Nanobody substitutions against a Dasania Hpt domain

An asparagine at the end of a helix is the most distinctive residue of this site on the Hpt domain-containing protein from Dasania: both CDR1 and CDR3 of the starting nanobody hydrogen-bond to it. All structures and binding effects described here are computed, and none has been measured.

Target sequence: MVLEHLDMESLETLREVMGAEFTHLVETFITDSDMRVTSIAETVNAADADAIRRAAHSLKGSASNMGALSLADLCRRLESMGAESKLEETHDLLEQVRKEYSLVREALQAL

Starting nanobody: DVQLVESGGGLVQPGGSLRLSCAASESISGIYLLAWYRQGPGEQRELVAVIYTGDREVYADSVKGRFTISRDNAKNMVYLLMSNLRPEDTAVYYCNRFNGGPWGQGTQVTVSS

The predicted pose of the binder on its target:
């Protein structure tokens, strides 16, 4: 089974309306998400449960908006771990976030 | 799931103005893409305006220069200021985050003499 990293139908709808602004949206998302993944890593390393929750929530929202549903789900899981102060597996989940984001980033750049 | 409730619709004459409001059940400060949509009689719901990264606005060609989207994160509100309204703007207007959850009931805008 092939996992989809981006919902291309959703993005094509957005591209039709946005025209030239769509490239800017993609570039902005990548710039912001590079920073947000770094921020998530910092909060995980600091073992700060509430900071993990907030940082994961932020990337979850933008990933969902851009049709990166697998990335959004990983962020939701990390957000839940922060909200519940269950930090035992946050490093493993962070690595899954990094891997999935790398694939999303590559897919967006191929557009 | 954040719920978004639309209001401010009504009956206006051509050339008139309305301001639609969208109240969120949770903080919108972290929502990357917020949008207004509309659905006219017998038509599919269409994207009308988008606000992203908090300050960039994009509009469908049919409403450019007449509609303005904005957001107030402190009040958890999204707005659509509609001016120079035309009969073809008649629709139910919806607010949602792009790729968002369930649709609200919308708010009816009717432009007629």
């Amino acid at each position: 089974m092939v996992l989809e990293h981006l919902d291309m139908e959703s993005l094509e709808t957005l591209r039709e309306v946005m025209g030239a602004e769509f490239t800017h949206l993609v570039e902005t998302f990548i710039t912001d998400s590079d920073m947000r993944v770094t921020s998530i890593a910092e909060t995980v390393n600091a073992a700060d449960a509430d900071a993990i929750r907030r940082a994961a929530h932020s990337l979850k929202g933008s990933a969902s908006n851009m049709g990166a549903l697998s990335l959004a789900d990983l962020c939701r899981r990390l957000e839940s771990m922060g909200a519940e102060s269950k930090l035992e597996e946050t490093h493993d989940l962070l690595e899954q976030v990094r891997k999935e984001y790398s694939l999303v980033r590559e897919a967006l750049q191929a557009l | 799931d954040v719920q978004l409730v639309e209001s401010g619709g009504g009956l206006v004459q051509p050339g008139g103005s309305l301001r639609l409001s969208c109240a969120a059940s949770e903080s919108i400060s972290g929502i990357y893409l917020l949008a207004w949509y509309r659905q006219g009689p017998g038509e599919q719901r269409e994207l009308v305006a988008v606000i992203y990264t908090g300050d960039r606005e994009v509009y469908a060609d049919s409403v450019k220069g007449r509609f303005t989207i904005s957001r107030d994160n402190a009040k958890n509100m999204v707005y659509l200021l509609m001016s120079n309204l035309r009969p073809e703007d008649t629709a139910v207007y919806y607010c949602n985050r792009f790729n968002g959850g369930p649709w609200g009931q919308g708010t009816q805008v009717t432009v007629s003499s």

Numbering runs sequentially along each chain and follows no antibody scheme. The asparagine is target Asn65. Nearby, the binder's CDR3 meets target Ser10, Leu14 and Ser64, while CDR2 covers target Met18, Glu21, His24, Leu25 and Thr28. Each design is made from the current lead, initially the starting nanobody, and replaces it only if predicted to bind better.

Design 1. The predicted outcome of p.Arg56Ile/p.Val58Gly is a gain in binding. In CDR2, Ile56 gives up arginine's salt bridge to target Glu21 and hydrogen bond to His24, but still rests against that histidine. Gly58 sheds valine's packing against target Met18 and Glu21. The binder shifts, bringing its Val50 onto Met18, so less bulk may let it settle better. Both substitutions are carried forward, their separate effects unknown.

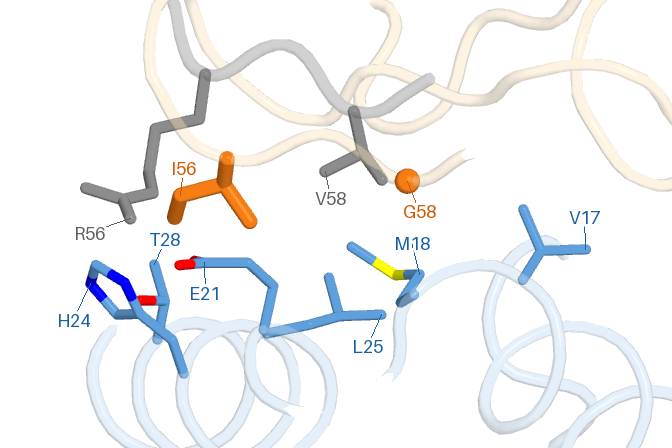
The p.Arg56Ile/p.Val58Gly substitutions, with old side chains gray, new ones orange, and target residues including Met18, Glu21 and His24 blue. Only one of the repeated predictions is pictured each time, with dashes for its possible hydrogen bonds; the discussion ignores those that don't recur across predictions.

Design 2. Flagging p.Glu57Thr: as modelled, probably indistinguishable from the current lead. Either side chain at this CDR2 position only grazes target Met18 and Glu21, which may be why removing the charge matters little. Glu57 stays.

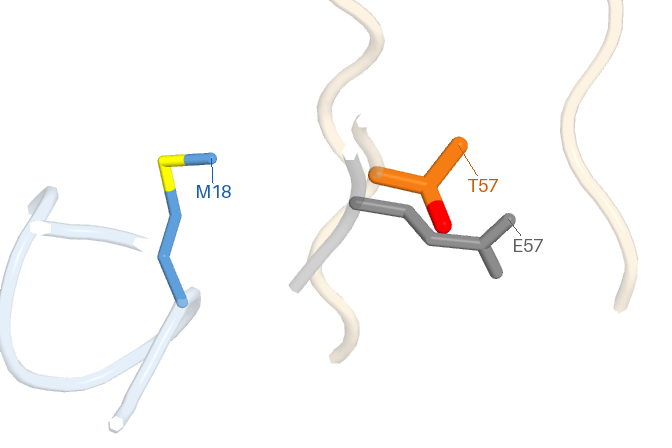
The p.Glu57Thr substitution beside target Met18.

Design 3. Carrying p.Tyr52Asn/p.Gly58Leu, the nanobody is predicted to bind more weakly than the current lead. Asn52 loses tyrosine's packing against target Leu25 and Thr28 and its hydrogen bond to target Asp32. Leu58 reaches target Met18, Glu21 and Leu25, but the pose moves and binder Tyr59 loses its backbone hydrogen bond to target Val17. Either substitution could be responsible.

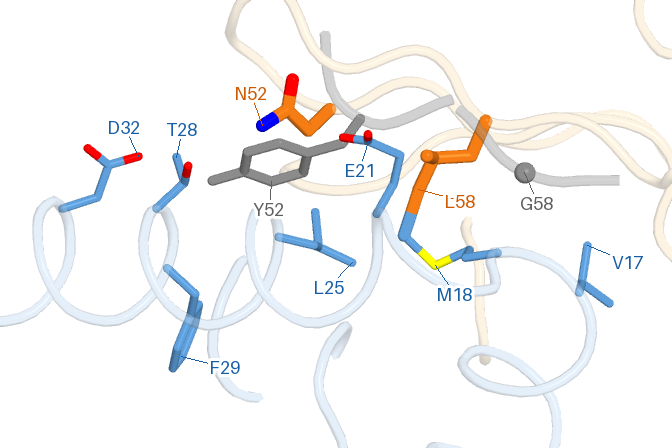
The p.Tyr52Asn/p.Gly58Leu substitutions with target Met18, Glu21, Leu25 and Thr28.

Design 4. The computed outcome of p.Gly58Leu alone is a large loss of binding. Leucine adds contact with target Met18, Glu21, His24 and Leu25, yet the backbone bond between binder Tyr59 and target Val17 again disappears. Glycine probably allows a close approach of the main chains that leucine obstructs.

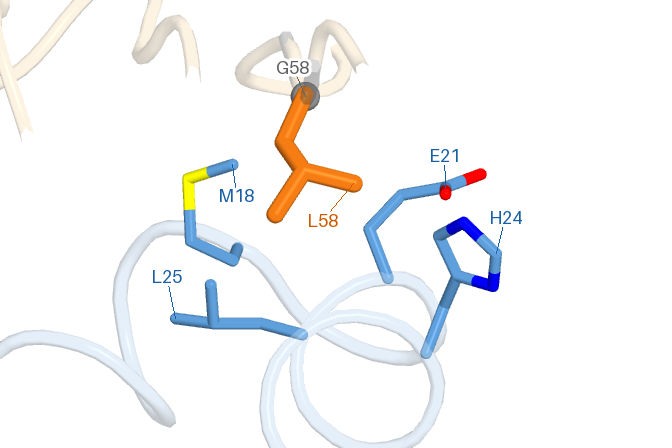
The p.Gly58Leu substitution near target Met18, Glu21, His24 and Leu25, with the old binder laid onto the new pose.

Design 5. Flagging p.Asp55Lys/p.Phe98Trp: predicted to be looser than the current lead. In CDR2, Lys55 loses aspartate's faint contact with target Glu21. In CDR3, Trp98 keeps phenylalanine's contacts, reaches target Thr13 and hydrogen-bonds to Ser10, while binder Tyr52 loses its bond to target Asp32. These mixed changes do not clearly explain the result.

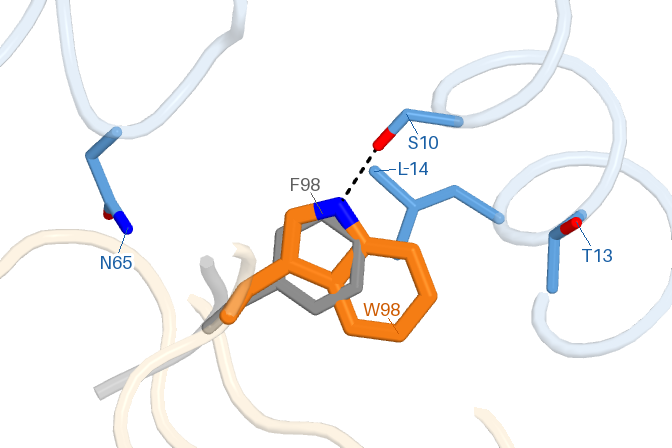
The p.Phe98Trp substitution with target Ser10, Thr13, Leu14 and Asn65.

Design 6. Carrying p.Val50Tyr/p.Phe98Tyr, the nanobody is expected to be a far weaker binder. In the current lead, Val50 lies against target Met18, and Phe98 against target Ser10 and Leu14. Larger, more polar side chains may not fit there, but the complex cannot be modelled reliably enough to tell.

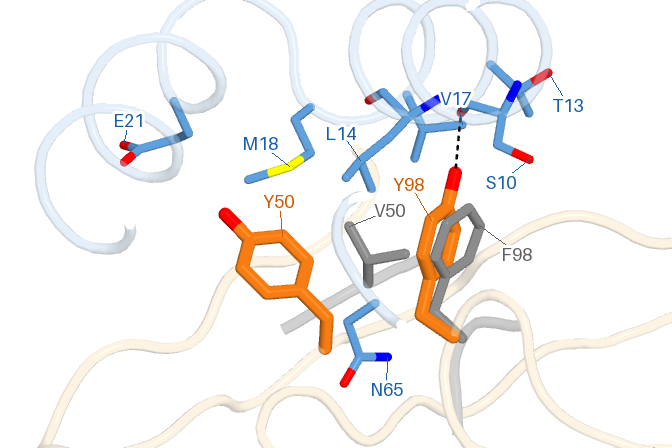
The p.Val50Tyr/p.Phe98Tyr substitutions with target Ser10, Leu14, Met18 and Asn65.

Design 7. The outcome of p.Thr53Ser/p.Phe98Ile is a predicted gain in binding. Neither threonine nor serine at CDR2 position 53 holds a stable contact. Ile98 retains only the packing against target Leu14, while binder Ile31 gains a backbone hydrogen bond to target Asn65 and binder Arg97 bonds to target Ser64. A smaller hydrophobe at 98 may help the loops seat, though its effect is not isolated. Both substitutions enter the current lead.

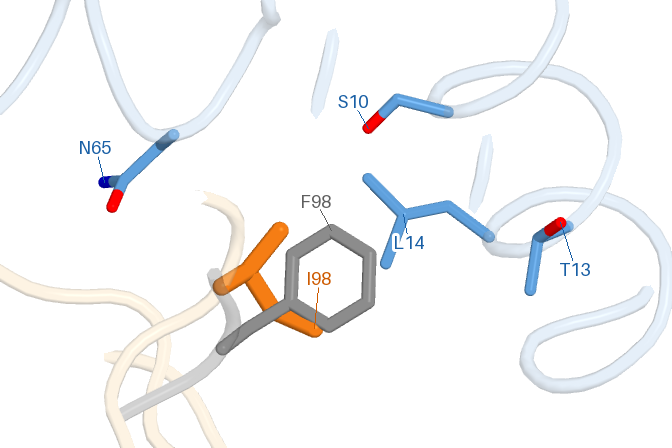
The p.Phe98Ile substitution with target Ser10, Thr13, Leu14 and Asn65.

Design 8. Flagging p.Arg97Leu: as modelled, probably looser than the current lead. Leucine cannot replace this CDR3 arginine's hydrogen bond to target Ser64 and merely brushes Asn65. Binder Ile31 also lets go of target Gly61 and Asn65, so the cost may extend into CDR1.

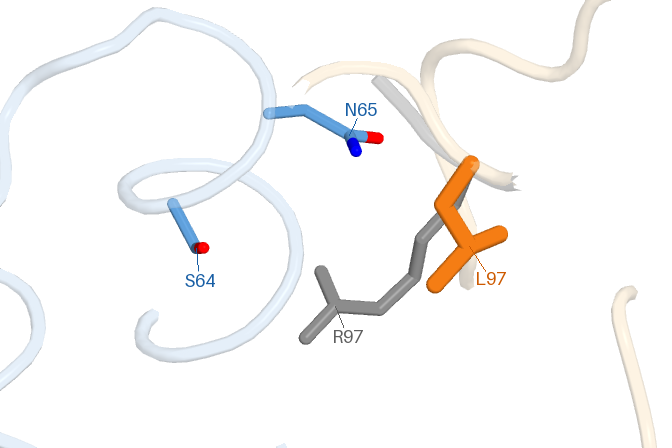
The p.Arg97Leu substitution beside target Ser64 and Asn65.

Design 9. Carrying p.Asn99Tyr, the nanobody is predicted to bind far more weakly. Asn99 in CDR3 hydrogen-bonds to target Ser10 and the backbone of Ser64. Tyrosine instead spreads over target Asp7, Ser10 and Asn65 through Gly67, and binder Arg97 loses its bond to Ser64. Broader packing apparently cannot replace these polar links.

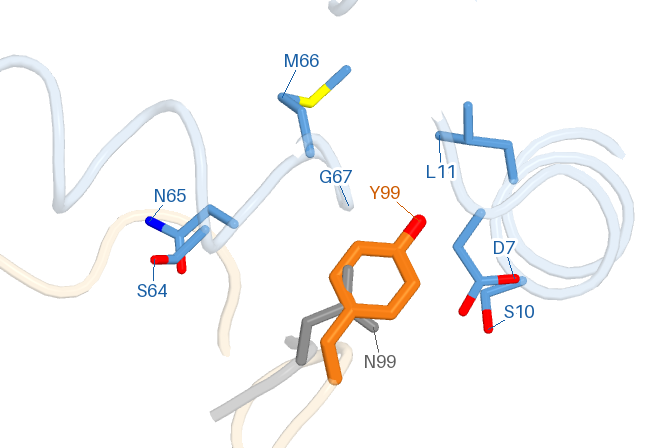
The p.Asn99Tyr substitution with target Asp7, Ser10 and Ser64 through Gly67.

Design 10. The computed outcome of p.Tyr32Asp/p.Arg97Ser is no real change in binding. In CDR1, the new aspartate trades tyrosine's contact with target Gly61 for a salt bridge to target Arg36 and a hydrogen bond to Ser62, but sits near the target's own negative Asp32. Ser97 loses the bond to target Ser64. Gains and costs may cancel, and neither substitution is kept.

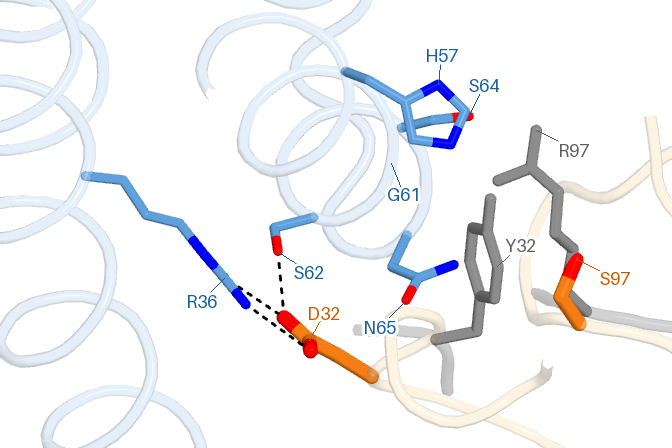
The p.Tyr32Asp/p.Arg97Ser substitutions with target Arg36, Gly61, Ser62 and Ser64.

Design 11. Flagging p.Ile56Met/p.Gly58Thr: predicted to be far looser than the current lead. Met56 still meets target His24, and Thr58, like glycine, only skims target Val17 and Met18. However, binder Val50 leaves Met18 and binder Ile31 leaves target Gly61 and Asn65. A penalty for bulk at 58 would agree with design 4, although methionine may contribute.

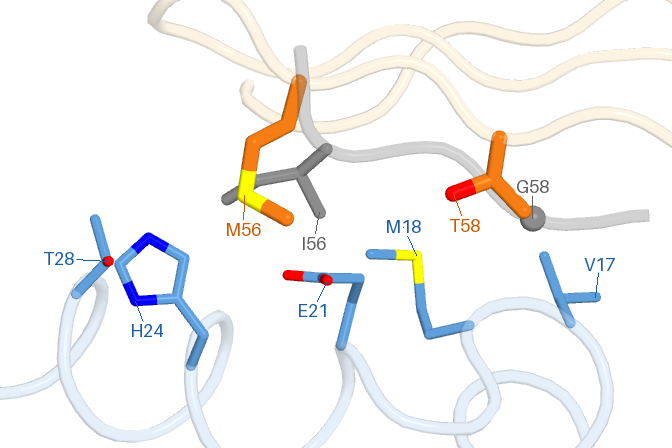
The p.Ile56Met/p.Gly58Thr substitutions with target Val17, Met18 and His24.

Design 12. Carrying p.Ile56Leu/p.Asn99Asp, the nanobody is expected to be a weaker binder. Leu56 extends beyond target His24 to Met18, Glu21 and Leu25. Asp99 bonds to target Ser64 but no longer to Ser10, and binder Arg97 loses its own bond to Ser64. Aspartate lacks asparagine's side-chain hydrogen-bond donor, which may matter, but either substitution could carry the cost.

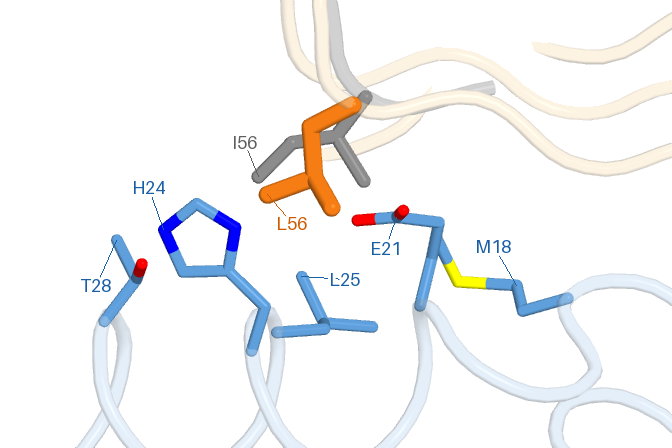
The p.Ile56Leu substitution with target Met18, Glu21, His24 and Leu25.

Design 13. The predicted outcome of p.Val50Leu/p.Ile98Arg is a large loss of binding. Val50 and Ile98 cover the target's nonpolar Met18 and Leu14, respectively. No dependable binding arrangement emerges for the new design, so crowding at 50 and a poorly accommodated charge at 98 remain conjectures.

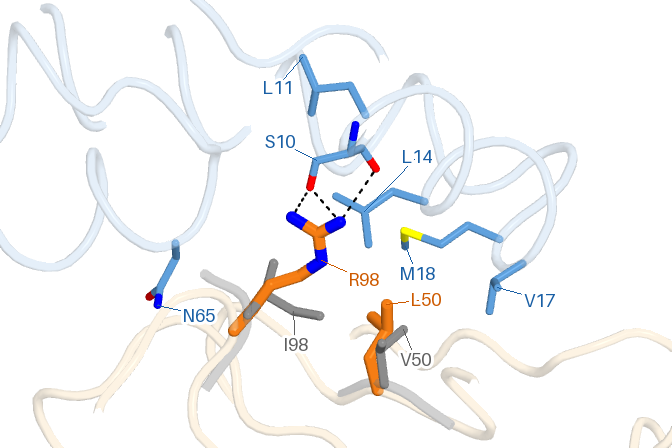
The p.Val50Leu/p.Ile98Arg substitutions with target Leu14, Val17 and Met18.

Design 14. Flagging p.Tyr32Arg: as modelled, probably far looser than the current lead. Arginine exchanges contact with target Gly61 for Ser62 and forms a salt bridge with target Asp32, but also approaches the positive target Arg36. That repulsion, with lost hydrogen bonds from binder Ile31 and Arg97, may outweigh the bridge.

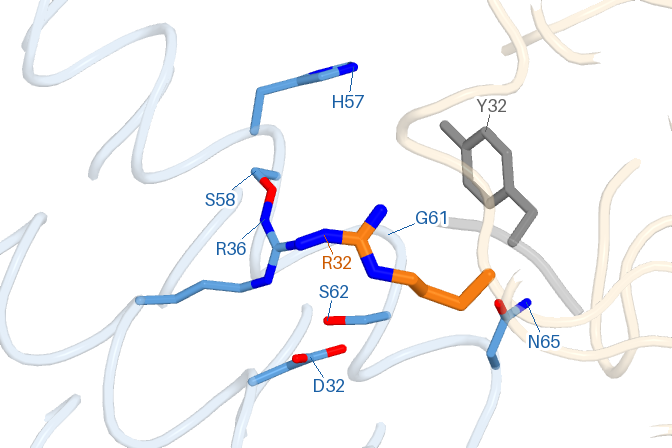
The p.Tyr32Arg substitution with target Asp32, Arg36, Gly61 and Ser62.

Design 15. Carrying p.Ile56Val, the nanobody is predicted to bind more weakly. The shorter side chain still touches target His24, but CDR1 rearranges: binder Ile31 loses target Gly61 and Asn65, and binder Leu33 trades target Leu14 for Leu25. The local contact alone does not explain the loss.

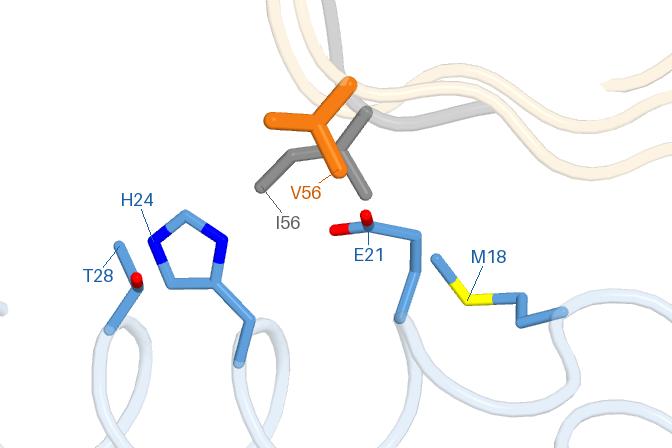
The p.Ile56Val substitution with target Glu21, His24 and Thr28.

Design 16. The outcome of p.Ile31Asn is a computed loss of binding. This CDR1 residue moves from target Gly61 to Ser62 and Arg36, hydrogen-bonding to the arginine while keeping its backbone bond to Asn65. Binder Leu33 and Arg97 lose their bonds to target Asn65 and Ser64, respectively, which appears to be a poor exchange.

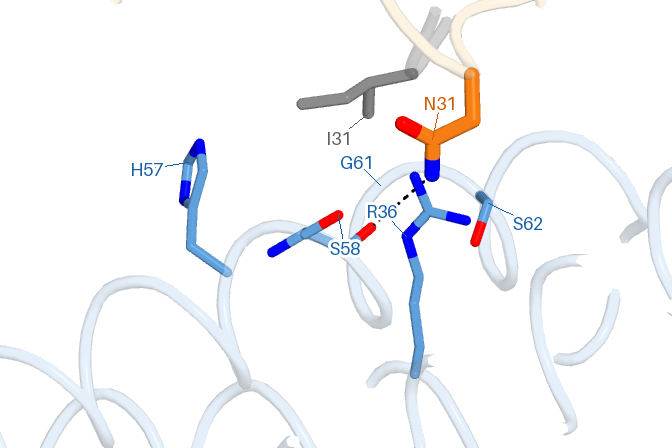
The p.Ile31Asn substitution with target Arg36, Gly61 and Ser62.

Design 17. Flagging p.Arg97Thr/p.Asn99Ser: predicted to be far looser than the current lead. Thr97 hardly reaches target Asn65, and Ser99 simply leans on target Ser64. The hydrogen bonds from these positions to target Ser10 and Ser64 are gone, plausibly because the new side chains are too short.

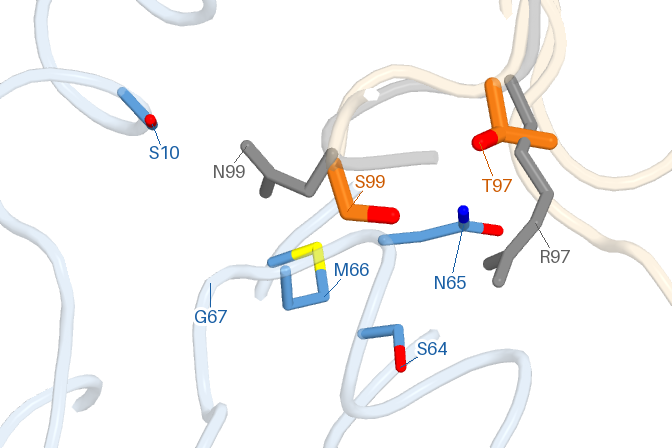
The p.Arg97Thr/p.Asn99Ser substitutions with target Ser10, Ser64 and Asn65.

Design 18. Carrying p.Ile56Leu alone, the nanobody is expected to be a weaker binder. Leucine keeps target His24 and adds Glu21, but binder Ile31 loses target Gly61 and Asn65, and binder Arg97 loses its bond to Ser64. Together with design 15, this suggests that side-chain shape at 56 influences how the other loops sit.

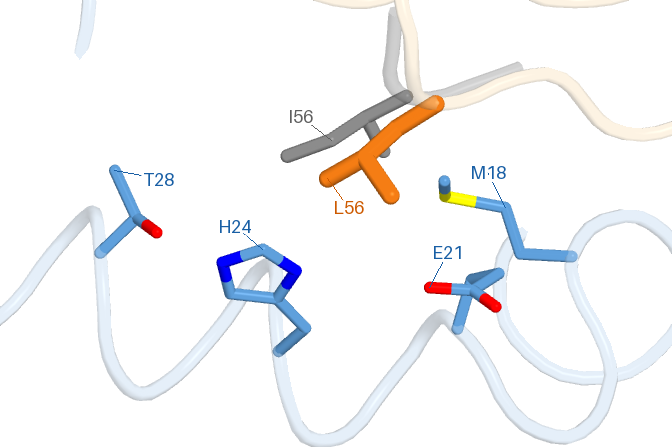
The p.Ile56Leu substitution with target Met18, Glu21, His24 and Thr28.

Design 19. The predicted outcome of p.Tyr52Ser is a gain in binding. Serine gives up the CDR2 ring's packing against target Leu25 and Thr28. Binder Tyr32 now meets target Thr28 and Met66 and hydrogen-bonds to the backbone of Leu25. Removing one tyrosine seems to make room for the other, outweighing contacts lost by binder Ile31 and Arg97. This becomes the current lead.

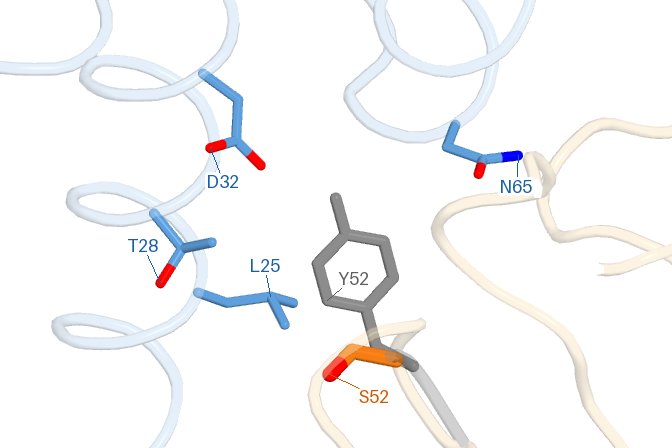
The p.Tyr52Ser substitution with target Leu25, Thr28, Asp32 and Asn65.

Design 19 is the best overall, with a confidently modelled interface and far better predicted binding than the starting nanobody. It carries p.Tyr52Ser/p.Thr53Ser/p.Arg56Ile/p.Val58Gly/p.Phe98Ile.

Final sequence: DVQLVESGGGLVQPGGSLRLSCAASESISGIYLLAWYRQGPGEQRELVAVISSGDIEGYADSVKGRFTISRDNAKNMVYLLMSNLRPEDTAVYYCNRINGGPWGQGTQVTVSS

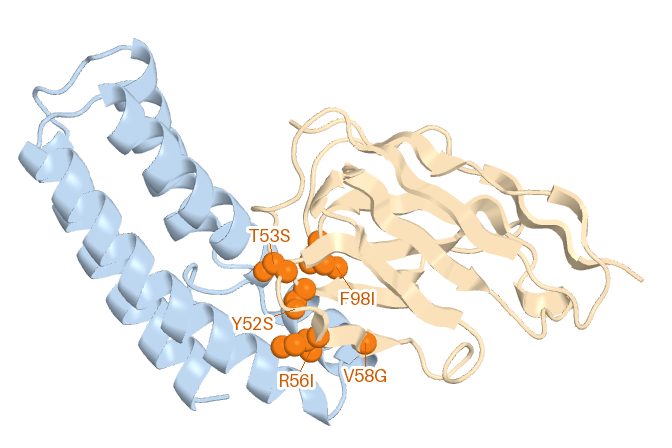
The whole final complex, with the target pale blue, the binder pale orange, and side chains that differ from the start as orange spheres.

Against this target, the predictions favor compact hydrophobic side chains over the helices, held by backbone hydrogen bonds. Binder Leu33, framework Leu47 and Val50 together cover target Leu14, Val17, Met18 and Leu25, while binder Tyr32 lies against target Leu25, Thr28, Ser62 and Met66. The backbones of binder Leu33 and Ile98 bond to target Asn65, and that of binder Tyr59 to target Val17. In CDR2, the preference is for a small residue at 52, glycine at 58, and isoleucine over valine or leucine at 56. CDR3 does best with Asn99 linking target Ser10 and Ser64, and with isoleucine at 98, though that position is only tested in pairs. Binder Ile31 and Arg97 also outperform their single replacements, although their contacts fade in the final model.

The predictions argue against added bulk at binder position 58, arginine at 32 and replacing Asn99, and, less certainly, against enlarging 50 or 98. They give little reward to extra packing or a new salt bridge when it costs hydrogen bonds to target Val17, Ser64 or Asn65, unless, as with Tyr32, another residue finds a better seat.